# Minibinder design against a Rhizophagus irregularis BTB domain-containing protein

Target sequence: MVTRFFSKLSQNYIELLKDDEYYDITIEVGEDPDVKIFRAHMNILCYRSPYLRRIIKSNNKNNDNALAHIKLSNTSPEIFQIVLEYIYGGILSLDEKDTSDLLKVLATADKLSLQELVDYLQGYLIENKFEQLEQYFEFSQQISSNSNNLFKLQEFCTNLMVQSSEKVLKSLNFISLPENL

Starting binder: QKKYSPEAKAEFQEIFKELMAEAKEFKKMYRANGGKFTDEQQAAFDAFKKKYEVKFEEVRRSA

Predicted complex (target, then binder):
């Protein structure tokens, strides 16, 4: 029998992320004027994200006495913060997030090769946000088509086109709203 | 229920790309009109939606 003490361990790693102590890498996220520099810990990043492990390993060949620095494109500081909390503490706070933000979190999780989070978010979106996925079909299809790893979302979108094309066409009535994606 | 070949799925995706390219022009028109369509523009938008409904149906029949 193995006794597990995960809750406090998770909380302590979230505290580490927030305290900016012992950081050994910086991560630039976003585009001007909405850019943020995150201070982070290579050991945590490398063991939680296969993608970041590859990026950090490549970067280590450049300078052995400078603070490591990487840049992440195609994500925002707000979305990356959510993903970092998952990386550090296994915590995911989705309350009051709209579906477009959840799809952005899914896209970032997929880019970072966070398979557990990818699987969870696809199931969550399809079970709990299917009407919003239909309402914003253009974005849902774009996210799913840009990946080889989003099989459930891809199947959902294909089934809509095949079986319920009237819903796809109806979603165009929301095209009249400002584009926020 | 019905499974589609990779070729049929690719055809659905291509039709969707065409649909979105044309929908972009309707978005511009709607915004230029202050968030509405004229009666003529609404008829064109309805015809556009019908055109693509037919295209989706054609792939379903041939798959």

The site on this BTB domain-containing protein is largely helical and hydrophobic. The binder's first helix lays Phe12 on target Val162, Phe16 on Phe137, Gln141, Met161 and Val168, and Leu19 on Leu172, while Lys27 pairs with Glu138. Its second helix covers target Ser165, Leu169 and Leu172. Residues numbered up to 63 below are the binder's, and higher numbers are the target's. All structures and binding effects come from computation rather than measurement.

Mutant 1. p.Lys27Arg alters a first-helix residue that forms a salt bridge with target Glu138. The mutation is predicted to be neutral. Arginine keeps the bridge and adds contact with Phe174, but here one positive side chain seems as good as the other. The starting design remains the current lead.

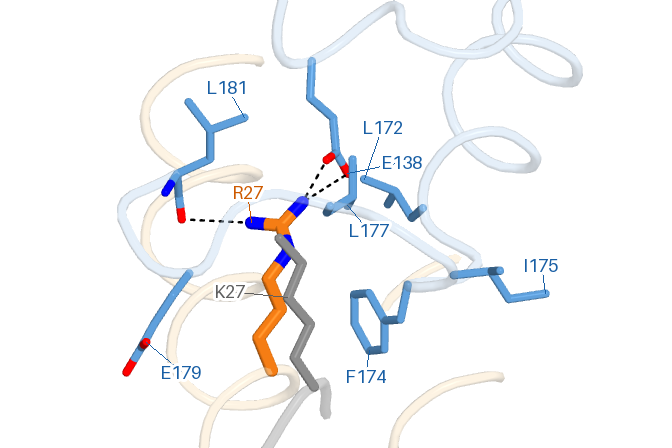
p.Lys27Arg near target Glu138 and Phe174, with the old side chain gray, the new one orange and target residues blue. Throughout, dashed lines are the polar contacts of just the one model drawn; the text counts only contacts that most of the models share.

Mutant 2. p.Lys27Phe + p.Arg31Tyr + p.Arg60Ser replaces the partner of Glu138, an arginine grazing target Leu177, Pro178 and Glu179, and a second-helix arginine hydrogen-bonded to Ser165 and the Val162 backbone. The set is predicted to destabilize the complex and is dropped. No reliable binding geometry emerges. Removing three positive charges near an acidic surface may contribute, but the mutations cannot be judged separately.

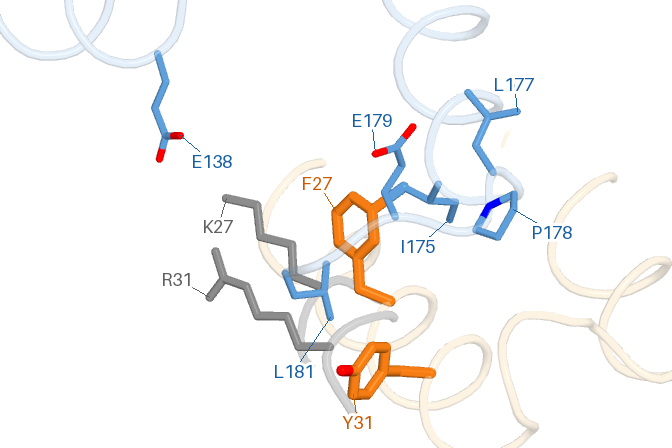
p.Lys27Phe and p.Arg31Tyr near target Glu138, Leu177, Pro178 and Glu179.

Mutant 3. p.Ala23Phe enlarges a first-helix residue that only brushes target Leu172. The result is a predicted gain, and this mutant becomes the current lead. The ring rests against Leu172, Asn173 and Phe174, although binder Phe45 loses contact with Leu172. Phenylalanine probably buries hydrophobic loop surface that alanine is too small to cover.

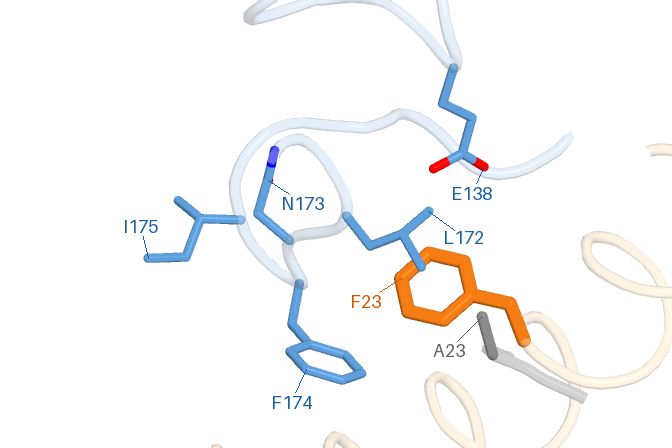
p.Ala23Phe beside target Leu172, Asn173 and Phe174.

Mutant 4. p.Tyr30His changes a first-helix ring lying against target Phe174. No appreciable change in affinity is expected, so the current lead stands. His30 and Phe23 both shift to Ile175, Phe45 regains Leu172, and Lys49 hydrogen-bonds to Asn173. These contacts appear only to replace those lost at Asn173 and Phe174.

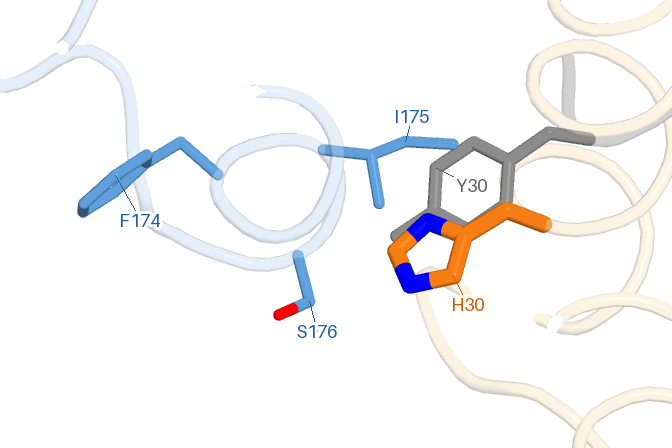
p.Tyr30His beside target Phe174 and Ile175.

Mutant 5. p.Phe12Val + p.Lys27Met + p.Arg60Thr affects a ring on target Val162, the lysine contacting Glu138 and Phe174, and the arginine bonded to Ser165 and the backbone of Met161 and Val162. The combination is predicted to be neutral and is not kept. Val12 touches Met161 and Val162, Met27 lies on Phe174 and Leu177, and Thr60 meets Val162. Nonpolar packing may compensate for the lost salt bridge and hydrogen bonds.

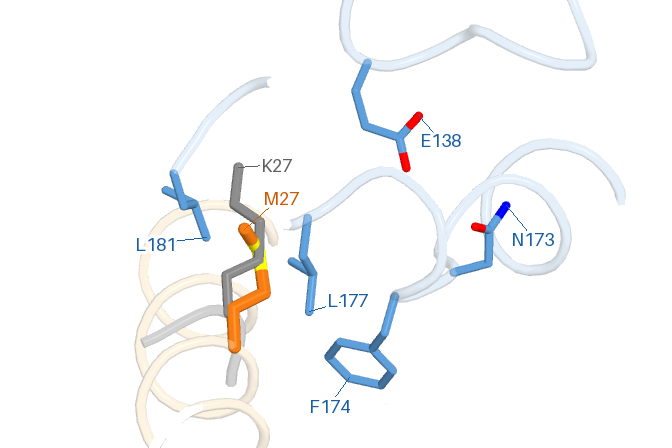
p.Lys27Met near target Glu138, Phe174 and Leu177.

Mutant 6. p.Gln13His + p.Tyr30His + p.Glu53Gln changes a first-helix hydrogen-bond partner of target Thr158, the ring on Phe174, and a second-helix residue against Leu169. Together they are expected to enhance affinity, and all three enter the current lead. His13 keeps the hydrogen bond while packing against Thr158 and Met161, and Gln53 adds a bond to Ser165. His30 moves to Ile175, and Lys27 gains a salt bridge to Glu179. Since p.Tyr30His alone made little difference, the other two are likelier contributors, though neither is isolated.

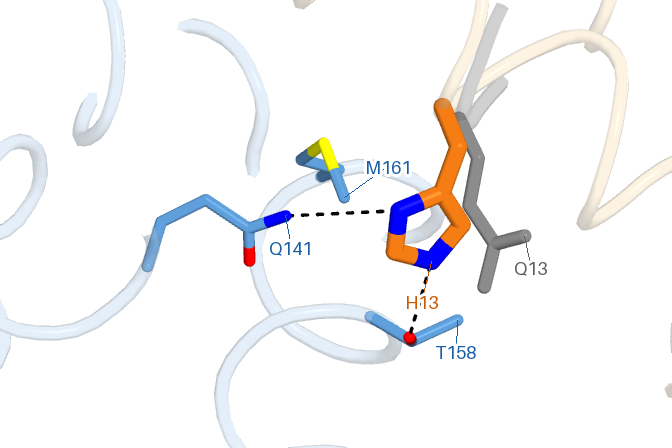
p.Gln13His with target Gln141, Thr158 and Met161.

Mutant 7. p.Phe16Leu + p.Leu19Gln + p.Phe45Leu involves the central ring on target Phe137, Gln141, Met161 and Val168, and two residues on Leu172. A large predicted loss follows, and the set is discarded. The binder docks differently, with Leu16 on Ser145 and Gln154, Gln19 on Met161, and Leu45 scarcely reaching the target. Shrinking two rings and making a leucine polar probably erodes the hydrophobic fit.

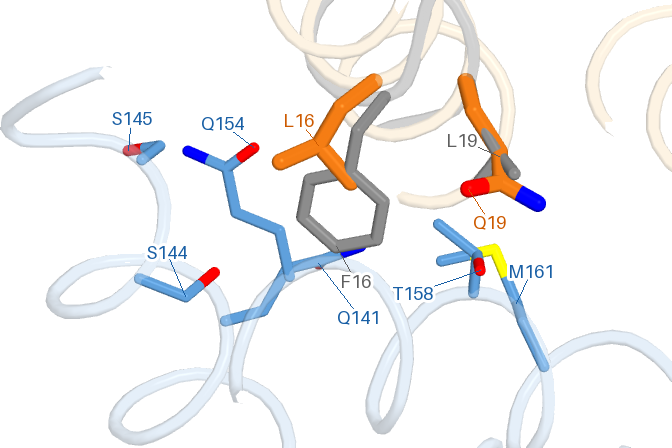
p.Phe16Leu and p.Leu19Gln in superposed designs, with target Ser145, Gln154 and Met161.

Mutant 8. p.Arg60Gln replaces the residue hydrogen-bonded to target Ser165 and the Val162 backbone. Predicted affinity is essentially unchanged, and the current lead keeps arginine. Glutamine retains only the backbone bond, suggesting that the charge and this Ser165 bond are dispensable.

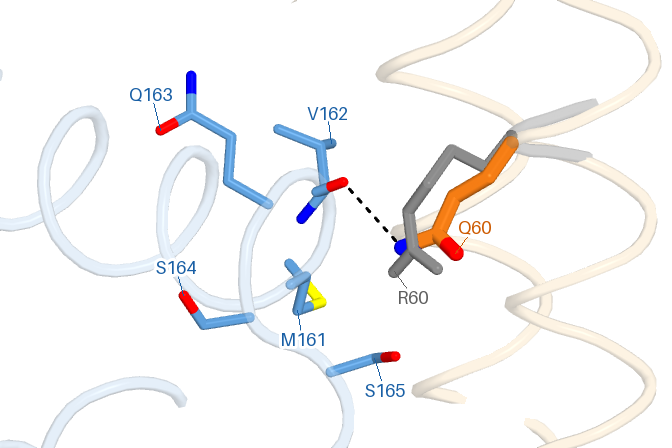
p.Arg60Gln near target Val162 and Ser165.

Mutant 9. p.Lys27Arg returns in a background where the lysine pairs with both target Glu138 and Glu179 and touches Ile175. The mutation is predicted to stabilize the complex and joins the current lead. Arginine has the same partners, so contacts alone do not explain the gain. Its broad guanidinium group may span two carboxylates better, an arrangement absent from mutant 1.

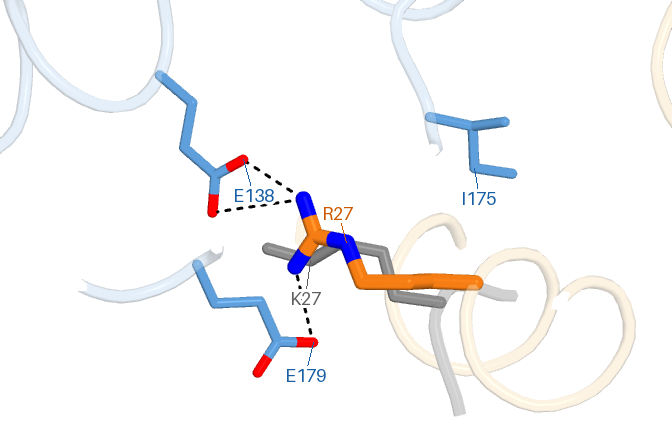
p.Lys27Arg with target Glu138, Ile175 and Glu179.

Mutant 10. p.Phe26Met + p.Arg27Leu + p.Phe45Ala replaces a first-helix ring skimming target Ile175, the arginine between Glu138 and Glu179, and the second-helix ring earlier seen on Leu172. This set is predicted to be strongly deleterious and is rejected. The binder has no dependable placement. Lost salt bridges and weaker packing between its helices are both plausible causes, though mutant 5 shows that position 27 can sometimes go uncharged.

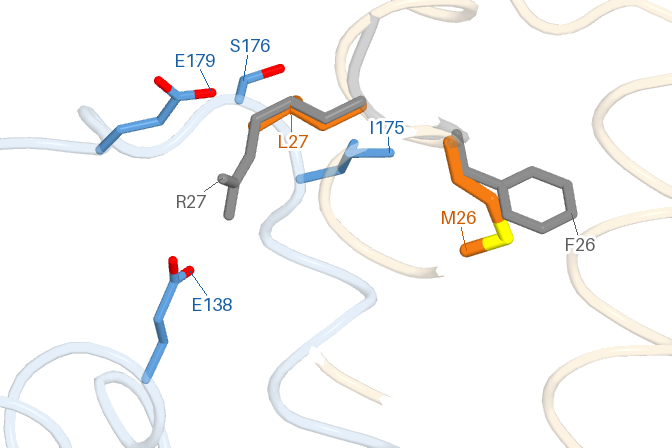
p.Phe26Met and p.Arg27Leu in superposed designs, near target Glu138, Ile175 and Glu179.

Mutant 11. p.Gln1Ser shortens the N-terminal residue, which hydrogen-bonds to target Gln163. The predicted effect is negligible, leaving the current lead in place. Serine makes no persistent contact, so this bond from a probably mobile terminus seems worth little.

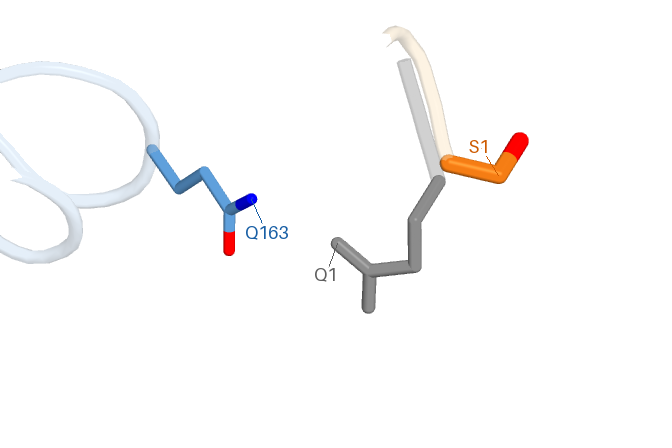
p.Gln1Ser near target Gln163.

Mutant 12. p.Gln1Ser + p.Gln53Asp alters the partner of target Gln163 and the residue contacting Ser165 and Leu169. The pair is predicted to be neutral and is not adopted. Ser1 reaches Gln163 this time, while Asp53 stays on Leu169 but loses the Ser165 bond. That bond therefore seems unlikely to explain mutant 6 by itself.

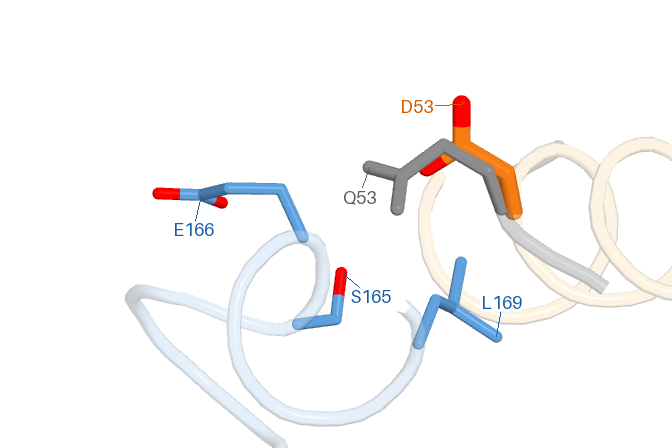
p.Gln53Asp near target Ser165, Glu166 and Leu169.

Mutant 13. p.Phe16Tyr + p.Glu57Asp changes the ring on target Phe137, Gln141, Met161 and Val168, and a second-helix residue without a stable contact. The pair is predicted to be beneficial, and both pass into the current lead. Tyr16 keeps all four partners, and Asp57 just reaches Ser165. Leu19 gains Leu169, Phe23 returns to Asn173 and Phe174, and Arg27 releases Glu179. The hydroxyl may suit the partly polar surroundings, but neither mutation can be credited alone.

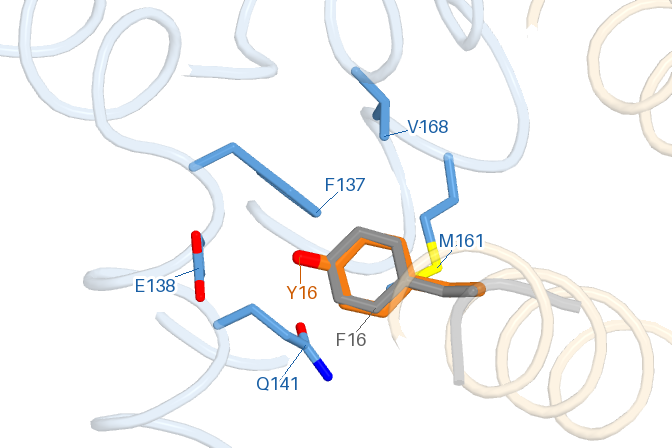
p.Phe16Tyr among target Phe137, Gln141, Met161 and Val168.

Mutant 14. p.Phe56Gln replaces a second-helix ring resting on target Ser165. It is expected to reduce affinity sharply and is not retained. The binder adopts another orientation, with Gln56 only grazing Thr158. The ring probably seats the second helix, and may brace the binder's core, in a way a flexible amide cannot.

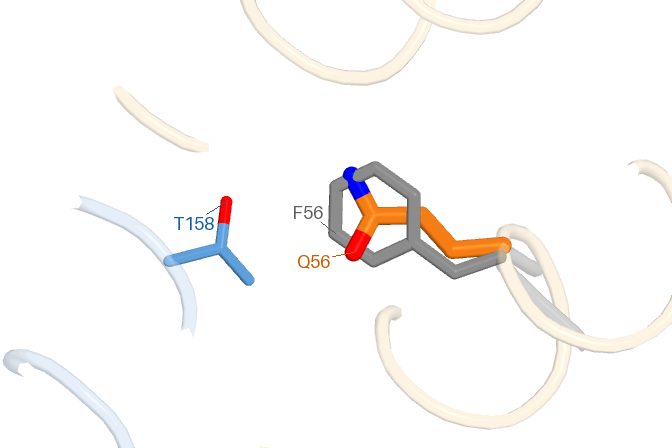
p.Phe56Gln in superposed designs, with target Thr158.

Mutant 15. p.Lys9Glu + p.Phe12Asp + p.Phe26Tyr changes first-helix residues that lie on target Thr158, cover Met161 and Val162, and lightly touch Phe174, respectively. The outcome is a predicted loss, so the current lead holds. Glu9 still meets Thr158, but Asp12 hardly touches its hydrophobic partners. Tyr26 brushes Ile175, Phe23 slips onto Ile175, and Arg27 loses a backbone bond to Asn173. Charge at position 12 is a plausible cause, given that valine was tolerated in mutant 5, but it is not tested alone.

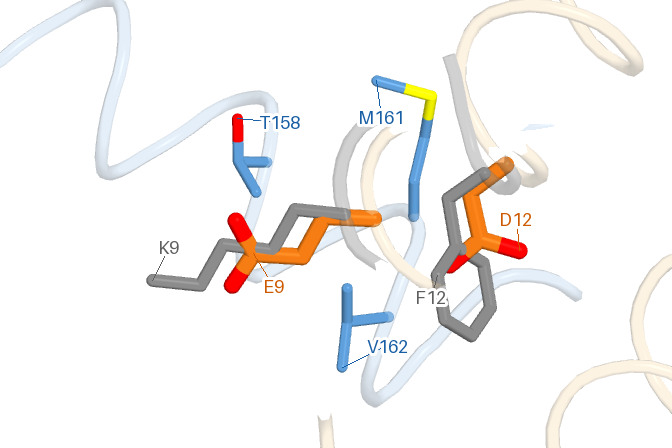
p.Lys9Glu and p.Phe12Asp near target Thr158, Met161 and Val162.

The best design overall is mutant 13, carrying p.Gln13His + p.Phe16Tyr + p.Ala23Phe + p.Lys27Arg + p.Tyr30His + p.Glu53Gln + p.Glu57Asp. It has a confidently modelled interface and is predicted to bind far better than the start.

Final binder: QKKYSPEAKAEFHEIYKELMAEFKEFRKMHRANGGKFTDEQQAAFDAFKKKYQVKFDEVRRSA

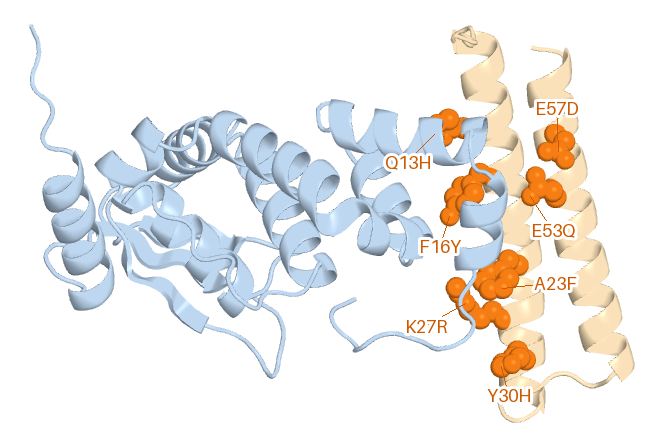
The final complex, with the target pale blue, the binder pale orange and side chains that differ from the start as orange spheres.

For this target, the predictions favor a continuous hydrophobic face: a nonpolar residue at binder position 12 on Met161 and Val162, an aromatic at 16 against Phe137 and Val168, leucine at 19 on Leu169 and Leu172, and phenylalanine at 23 on the Leu172 to Phe174 loop. Single mutations support phenylalanine at both 23 and 56, the latter over Ser165. Around this face, the preferred design has His13 bonding to Gln141 and Thr158, and Arg27 pairing with Glu138, although arginine's advantage depends on its background. Positions 1, 30, 53 and 60 appear more tolerant. The predictions argue against a polar amide at 56 and, on evidence from combined mutations only, against charge at 12, polarity at 19 and smaller side chains at 16 and 45.